# Substitutions in a minibinder against CheD

The target was the probable bacterial chemoreceptor glutamine deamidase CheD.

Target sequence: MREVRRVGMADLAVGKSPVVLMTIGLGSCVGVALYDPRARIGGLAHIMLPQADGAAVSNPAKFADTALPLLVRNLEALGAVAGRLTAKVAGGAQMFQLARPTETMRIGERNTAAVLAWLRAAGIPLLAQDTGGNWGRTVELDTETGELLVRTITHGEKTL

Starting binder sequence: MSEKEKYIKKMKLIMLYAQLPQLEALMEYIRERGGGSPEAISNIEQAEEAYEEVEQKIKELEAQ

Structure prediction before any mutation:
């Protein structure tokens, strides 16, 4: 029987095969799955905001620029090799129908952009993404296979 | 209500409830950085409007 570990909002976790890492409630938040296919070790972060930008943070898992380095460090501590990591990303929806939204209120786009920029700078290949739109997502990372299952209410499911 | 309809309602509620803490985090983020500027006030007002919209959607869905 496979163990399922739930990752909460503004949180992250890592695990070895055959663990499944999952998170629910990805609206404007972005789920980032990192995976070492040789070690069969994966990590999942549920990121809420794009950047702390050097501000003191009580919860580094909340922001892309503090969560992603921590996720990599936790993967390495479990035996993953950073140079083998690949990424799959989901979420970043626009959930609100505001009459004249400011750039600040387009938080799903900002979260997605921050994550993708960080991955590019870190040299971590992005294998797939399912971002944007206006619907919520649940994701499951299977550490045995590296597959990211994305479930929605209104737009079906897909495997990344 | 069928089992499929009950499941869909439950999943919709989970997704709506998840939006509330994200909007709270966004408002906190804006307050920490904005210093009471007119732009920060406008962003807070938009976030509060979205928060009330989500609360209304939850209320309507729970009444079904």
């Amino acid at each position: 029987m496979r163990e399922v570990r739930r990752v909460g909002m503004a949180d992250l976790a890592v695990g070895k095969s055959p663990v499944v890492l999952m998170t629910i409630g990805l609206g404007s938040c972005v789920g980032v799955a990192l995976y070492d296919p040789r070690a069969r070790i994966g990590g999942l972060a549920h990121i809420m905001l794009p950047q702390a930008d050097g501000a003191a943070v009580s919860n580094p898992a909340k922001f892309a620029d503090t969560a992603l380095p921590l996720l990599v460090r936790n993967l390495e501590a479990l035996g993953a090799v950073a140079g083998r990591l690949t990424a799959k990303v989901a979420g970043g929806a626009q959930m609100f129908q505001l009459a004249r939204p400011t750039e600040t209120m387009r938080i799903g786009e900002r979260n997605t952009a921050a994550v993708l920029a960080w991955l590019r700078a870190a040299g971590i290949p992005l294998l797939a993404q399912d971002t944007g739109g206006n619907w919520g997502r649940t994701v499951e990372l299977d550490t045995e296979t590296g597959e990211l299952l994305v479930r929605t209410i209104t737009h079906g499911e897909k495997t990344l | 209500m069928s089992e499929k309809e009950k499941y869909i309602k439950k999943m919709k509620l989970i997704m709506l409830y998840a939006q509330l803490p994200q909007l709270e985090a966004l408002m906190e983020y804006i307050r920490e950085r904005g210093g009471g500027s007119p732009e920060a006030i406008s962003n807070i007002e938009q976030a509060e409007e979205a928060y009330e919209e989500v609360e209304q959607k939850i209320k309507e869905l729970e009444a079904q």

All structures and binding effects described here are computed predictions that would need testing in the laboratory.

## 1. M15F and A47R

Put simply, M15F with A47R was predicted to make the binder hold the target far less tightly. In the binder's first helix, Phe15 kept methionine's contacts with target Gly25 and Gly136 but lost Arg137. In its second helix, Arg47 added a hydrogen bond to the backbone of target Met105, while binder Leu26 lost contact with that residue. Either bulky replacement may have fitted poorly. The starting sequence remained the working design.

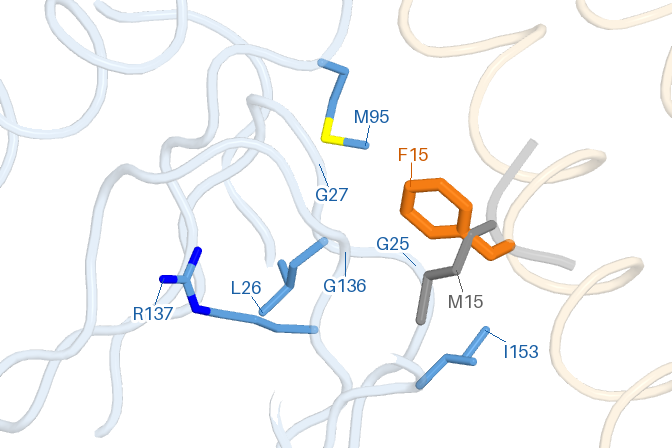
M15F, with the old side chain in gray, the new one in orange, and target residues including Gly25, Gly136 and Arg137 in blue. Each close-up shows one of several predicted models, with close polar atoms joined by dashes; the text follows the consensus of the predictions, so the two can differ.

## 2. Q46I and A47L

The next pair, Q46I and A47L, left predicted binding about the same. Both second-helix side chains lay against target Met105, and Ile46 still reached Leu98, but it could not make glutamine's hydrogen bonds to the target backbone at Arg100 and Thr102. Added nonpolar surface may have offset the lost bonds. Neither substitution was kept.

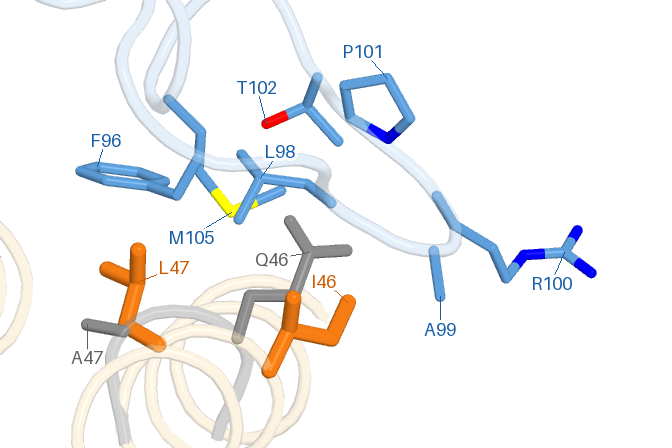
Q46I and A47L near target Leu98, Arg100, Thr102 and Met105.

## 3. Q22K and N43Q

For Q22K with N43Q, the computed affinity was sharply down. Binder Gln22 had rested against target Ser28, Cys29 and Met48, bonding to the Ser28 backbone, and binder Asn43 had hydrogen-bonded to target Thr102 and Thr104. The variant could not be placed reliably on the target, so its own contacts were unknown, and it was discarded.

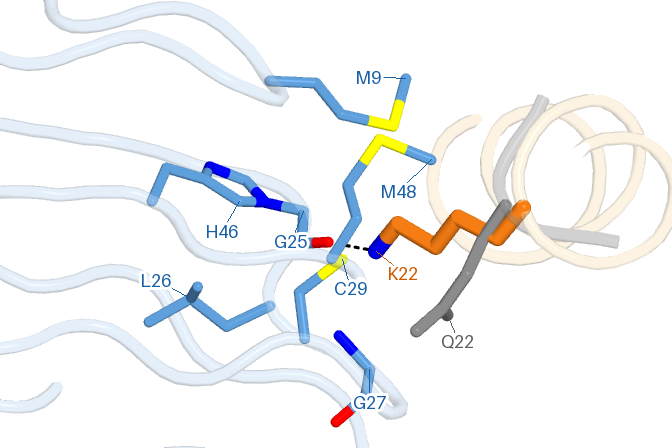
Q22K beside target Gly27, Cys29 and Met48.

## 4. A18G and Q22R

Introducing A18G and Q22R gave a large decline in predicted binding. Binder Gly18 lost alanine's contact with target Gly25, and glycine also tends to destabilize helices. Binder Arg22 bonded to target His46 and the Gly25 backbone but no longer reached Ser28. Together with the lysine variant, this suggested that a long, positive side chain suited the site poorly, although neither was tested alone. The pair was dropped.

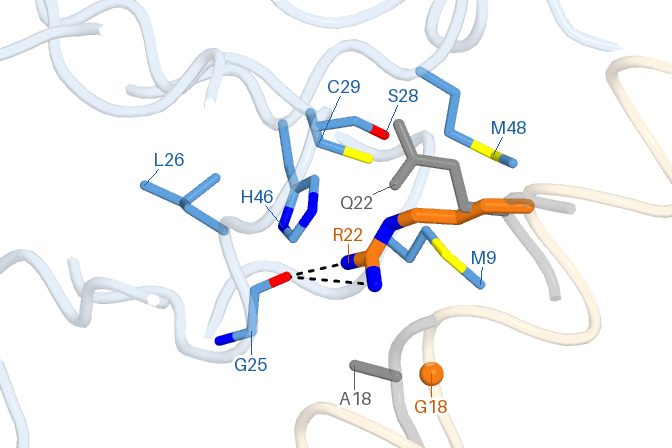
Q22R and A18G near target Met9, Gly25, Ser28 and His46.

## 5. I8M and M11Y

In short, I8M with M11Y was expected to leave the binder sticking much as before. Early in the first helix, Met8 made fuller contact with target Ile153, while Tyr11 retained contact with that residue and hydrogen-bonded to target Thr138. Binder Asn43 and Gln46 each lost a hydrogen bond, perhaps cancelling these gains. The working design was unchanged.

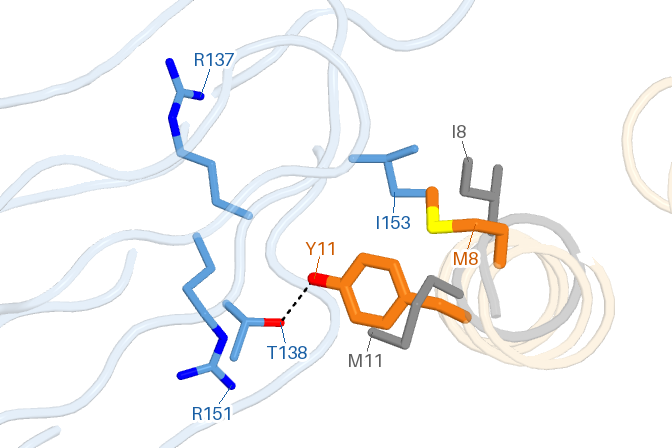
M11Y and I8M beside target Thr138 and Ile153.

## 6. M15H and Q19R

The combination of M15H and Q19R helped predicted binding. Binder His15 stayed against target Gly136 and Arg137 but left Gly25, and binder Arg19 lay against target Met95, as glutamine had. Farther away, binder Gln46 exchanged its backbone partner, target Thr102, for Ala99. Histidine's polar ring may have suited the surface near Arg137, but the contacts did not clearly explain the gain. Both substitutions entered the working design.

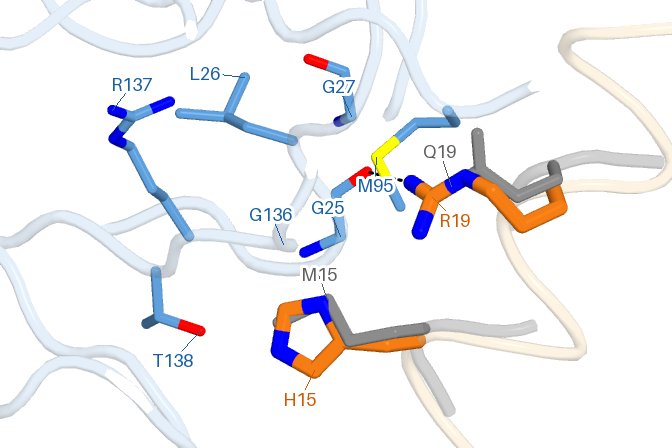
M15H and Q19R near target Met95, Gly136 and Arg137.

## 7. I8M and A18I

With I8M and A18I, modelled affinity went down. Binder Met8 again met target Ile153, and Ile18 extended alanine's contact with target Gly25 to Met9 and Ile24. The added contacts did not account for the decline. I8M had already appeared in a neutral pair, which cast some suspicion on isoleucine, whose β-branching is less favorable in a helix. Neither was retained.

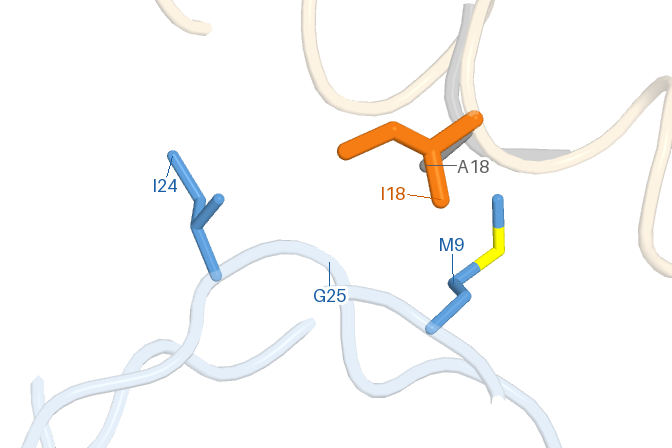
A18I beside target Met9, Ile24 and Gly25.

## 8. K12Q and A47P

Introducing K12Q and A47P produced a steep fall in predicted binding. Binder Lys12 had rested on target Ile153, and Ala47 had only grazed target Met105. No dependable binding arrangement emerged for the variant. Proline lacks the backbone NH needed for helical hydrogen bonding, so distortion of the second helix was a plausible cause. The variant was set aside.

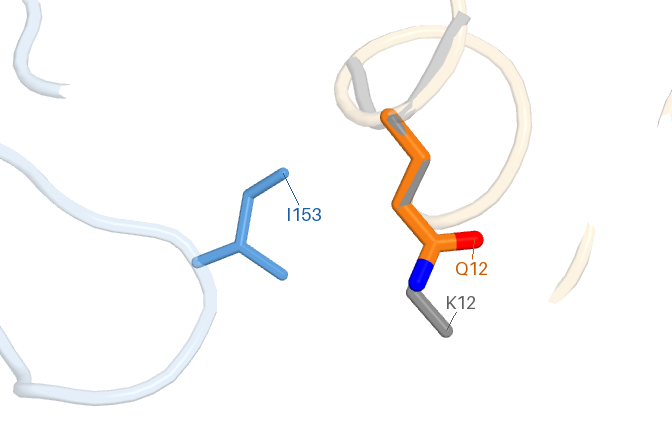
K12Q near target Ile153, with the variant superimposed on the earlier design's pose.

## 9. I14E and E28D

Simply stated, I14E with E28D left the predicted grip about as tight as before. Binder Glu14 touched target Ile24, as isoleucine had. Binder Asp28, one carbon shorter than glutamate, lost the salt bridge to target Lys62, so that bridge appeared dispensable in this combination. The working design stayed as it was.

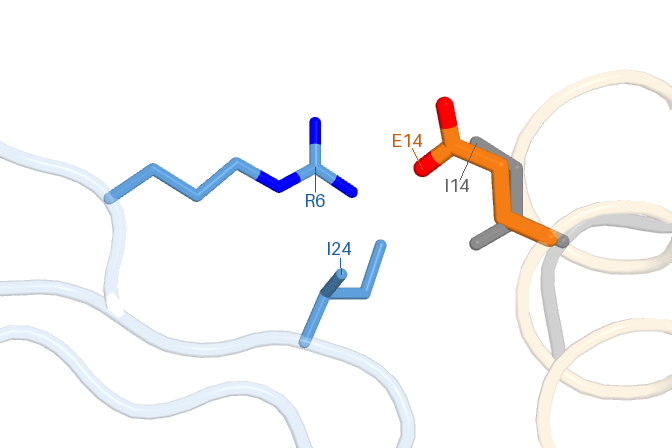
I14E beside target Arg6 and Ile24.

## 10. M11L and Q22H

The pairing of M11L and Q22H made little difference to computed binding. Binder Leu11 preserved the nonpolar contact with target Ile153. Binder Gln22, which in the working design bonded to the backbone of target Gly25, gave way to a histidine bonded to the backbone of Met48 and still touching Cys29. Trading one backbone bond for another was apparently an even exchange. Neither substitution was adopted.

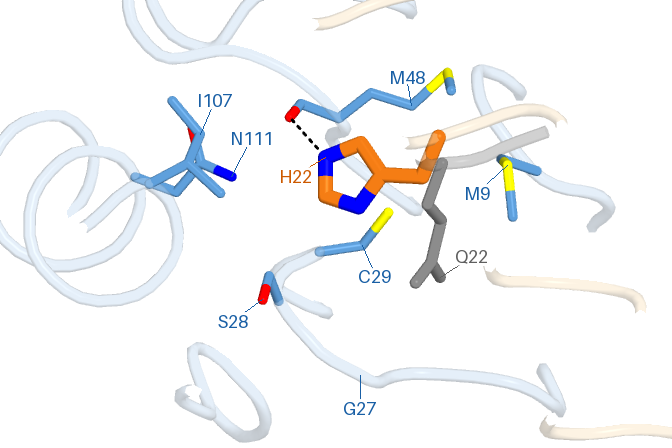
Q22H near target Ser28, Cys29 and Met48.

## 11. M11H and I30V

For M11H with I30V, the affinity estimate was lower. Binder His11 remained against target Ile153, and Val30, late in the first helix, touched target Met105 as well as Thr104. The contacts offered no clear explanation, although histidine is less hydrophobic than the methionine, leucine and tyrosine previously tolerated at position 11. The variant was not kept.

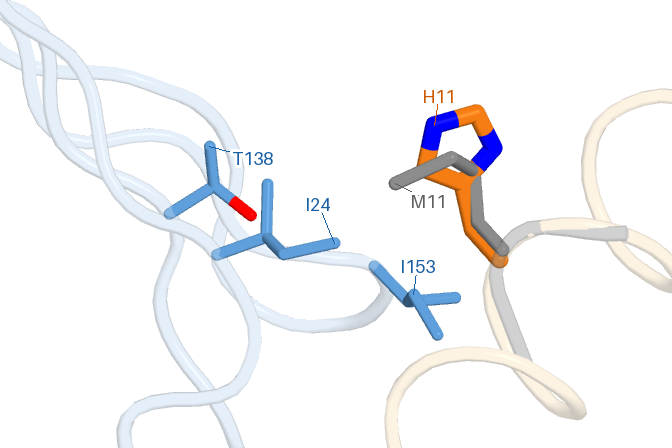
M11H beside target Ile24, Thr138 and Ile153.

## 12. Q22E and E53R

Introducing Q22E and E53R brought an improvement in predicted binding. In place of glutamine's bond to target Gly25, binder Glu22 hydrogen-bonded to the backbone of the target loop formed by Gly27, Ser28 and Cys29. A carboxylate is well suited to accepting bonds from successive NH groups, which would also explain why lysine and arginine fared poorly here. Binder Arg53, in the second helix, only brushed target Gln97, where glutamate had made no stable contact. Glu22 thus seemed the likelier contributor, though it was not tested alone. Both joined the working design.

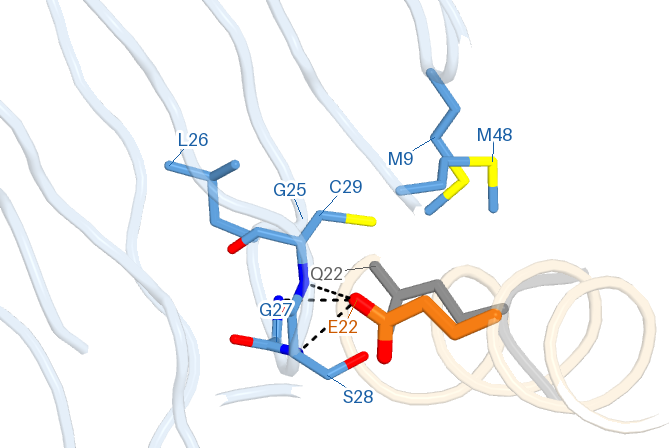
Q22E beside target Gly27, Ser28 and Cys29.

## 13. R33L and A47E

Put plainly, R33L with A47E was predicted to loosen the binder's hold. Binder Arg33 had donated hydrogen bonds to the backbone of target Gln51 and Ala52, which leucine could not replace, and Leu33 merely grazed target Arg110. Binder Glu47 placed a charge against nonpolar target Met105, while binder Leu26 lost contact with it. Either change could have been costly, and both were discarded.

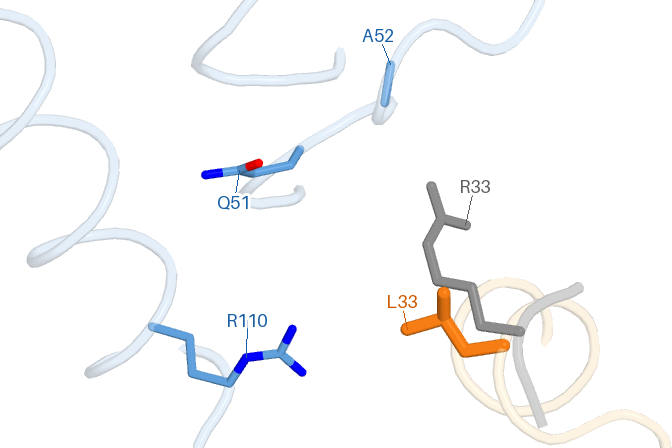
R33L near target Gln51, Ala52 and Arg110.

## 14. A18Y and E39D

Taken together, A18Y and E39D did not appreciably change predicted binding. Binder Tyr18 spread from target Gly25 onto Met9 and Ile24, while Asp39, in the second helix, lost glutamate's faint contacts with target Thr102 and Thr104. Since tyrosine fitted, size alone was unlikely to explain the earlier result with Ile18. The working design was unchanged.

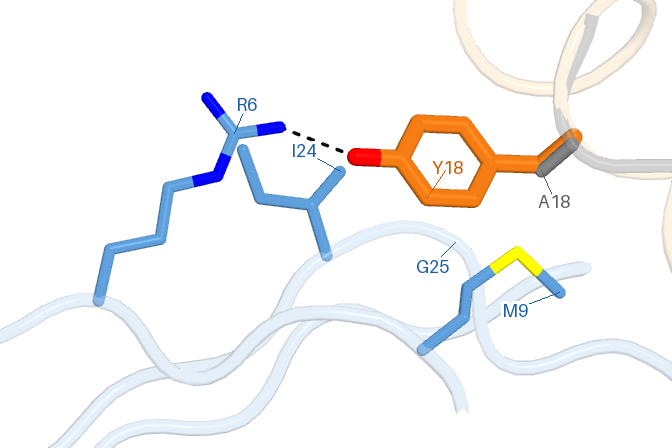
A18Y beside target Met9, Ile24 and Gly25.

## 15. L26Y and R53E

With L26Y and R53E, computed affinity dropped. Binder Tyr26 kept leucine's contacts with target Met105 and Ile107 and added a bond to the Thr104 backbone. Restoring binder Glu53 removed the light contact with target Gln97. The larger ring may have fitted less well, or Arg53 may have mattered more than its contacts suggested. Leu26 and Arg53 were retained.

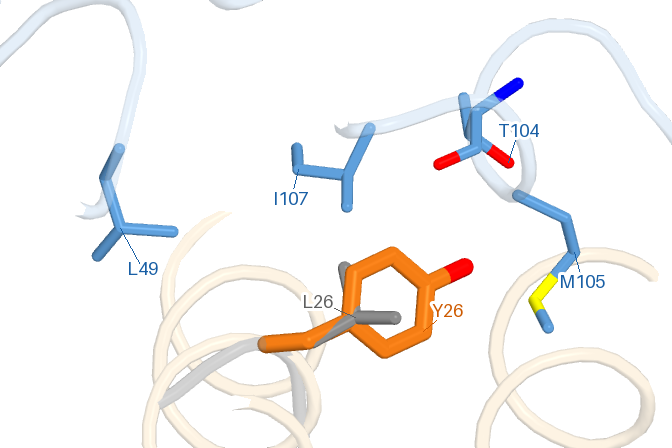
L26Y among target Leu49, Thr104, Met105 and Ile107.

## 16. Y29R and A50K

Introducing Y29R and A50K led to a large loss of predicted binding. Binder Tyr29 had nestled among target Leu49, Pro50, Phe63 and Ile107 and bonded to the Gln51 backbone, while binder Ala50 had rested on target Phe96. The variant adopted a different pose, in which neither new residue held a stable target contact. Placing charges at two hydrophobic sites probably disfavored the original arrangement. The pair was dropped.

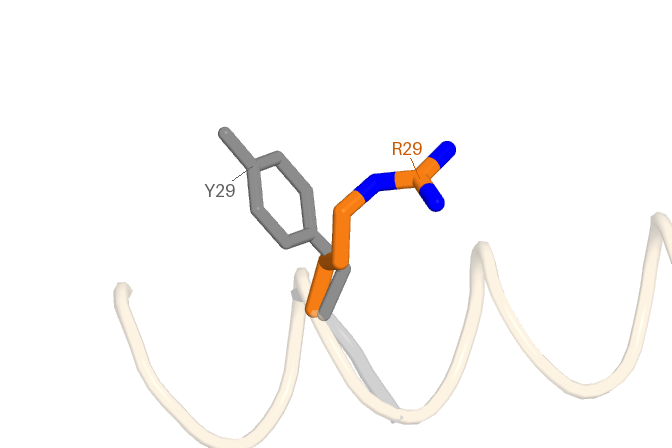
Y29R, with the old binder superimposed on the new pose and no target residue close enough to be drawn.

## 17. A18N and I30F

In brief, A18N with I30F was expected to make the binder stick less tightly. Binder Asn18 bonded to the backbone of target Ile24 and Gly25, and Phe30 reached target Met105 as well as Thr104. However, binder Glu22 lost its contact with target Ser28 and its bond to Cys29. Disturbance of that loop interaction may have outweighed the new bonds. Neither substitution was kept.

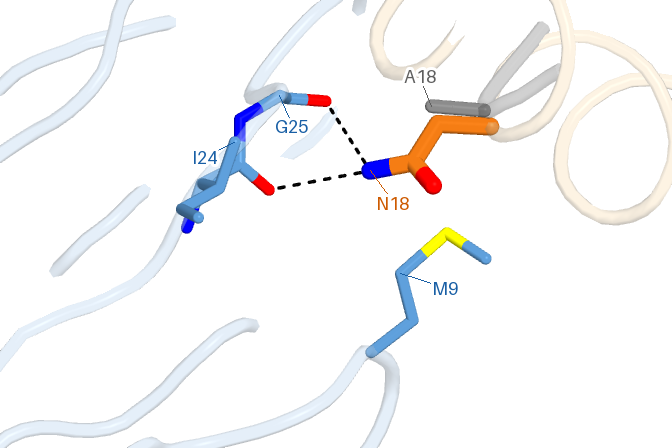
A18N beside target Met9, Ile24 and Gly25.

## The resulting design

The best design overall was variant 12, which carried M15H, Q19R, Q22E and E53R. Its interface was modelled with confidence, and its predicted binding was far better than that of the starting sequence.

Final binder sequence: MSEKEKYIKKMKLIHLYARLPELEALMEYIRERGGGSPEAISNIEQAEEAYERVEQKIKELEAQ

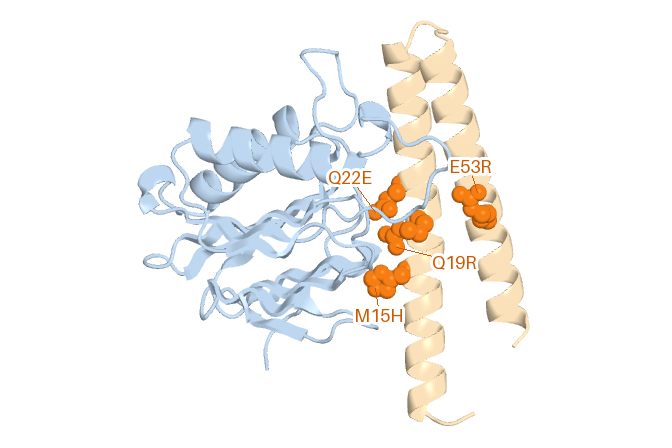
The final complex, with the target in pale blue, the binder in pale orange and the side chains that differ from the start as orange spheres.

## What the predictions favored

Because substitutions were made in pairs, preferences at single positions remained inferences. The predictions favored glutamate at binder position 22, facing the backbone of target Gly27 to Cys29. They also favored binder His15 against target Gly136 and Arg137, together with Arg19, which in the final model touched target Met95 and Phe96 and bonded to the Gly25 backbone.

Nonpolar contacts carried much of the remaining interface. Binder Tyr29 lay among target Leu49, Pro50, Phe63 and Ile107, Leu26 met target Met105 and Ile107, and Ile30 met target Thr104. Binder Leu23, Ala50 and Val54 covered target Phe96, and a largely hydrophobic residue at position 11 suited target Ile153. Binder Arg33 supplied hydrogen bonds to the target backbone at Gln51 and Ala52, as did Gln46 at Ala99 and Arg100, although the latter appeared replaceable.

The predictions argued against lysine or arginine at binder position 22, positive charges at 29 and 50, and proline or a charged residue at 47. Nothing tried at position 18 improved on alanine, and extra contacts alone were no assurance of tighter predicted binding.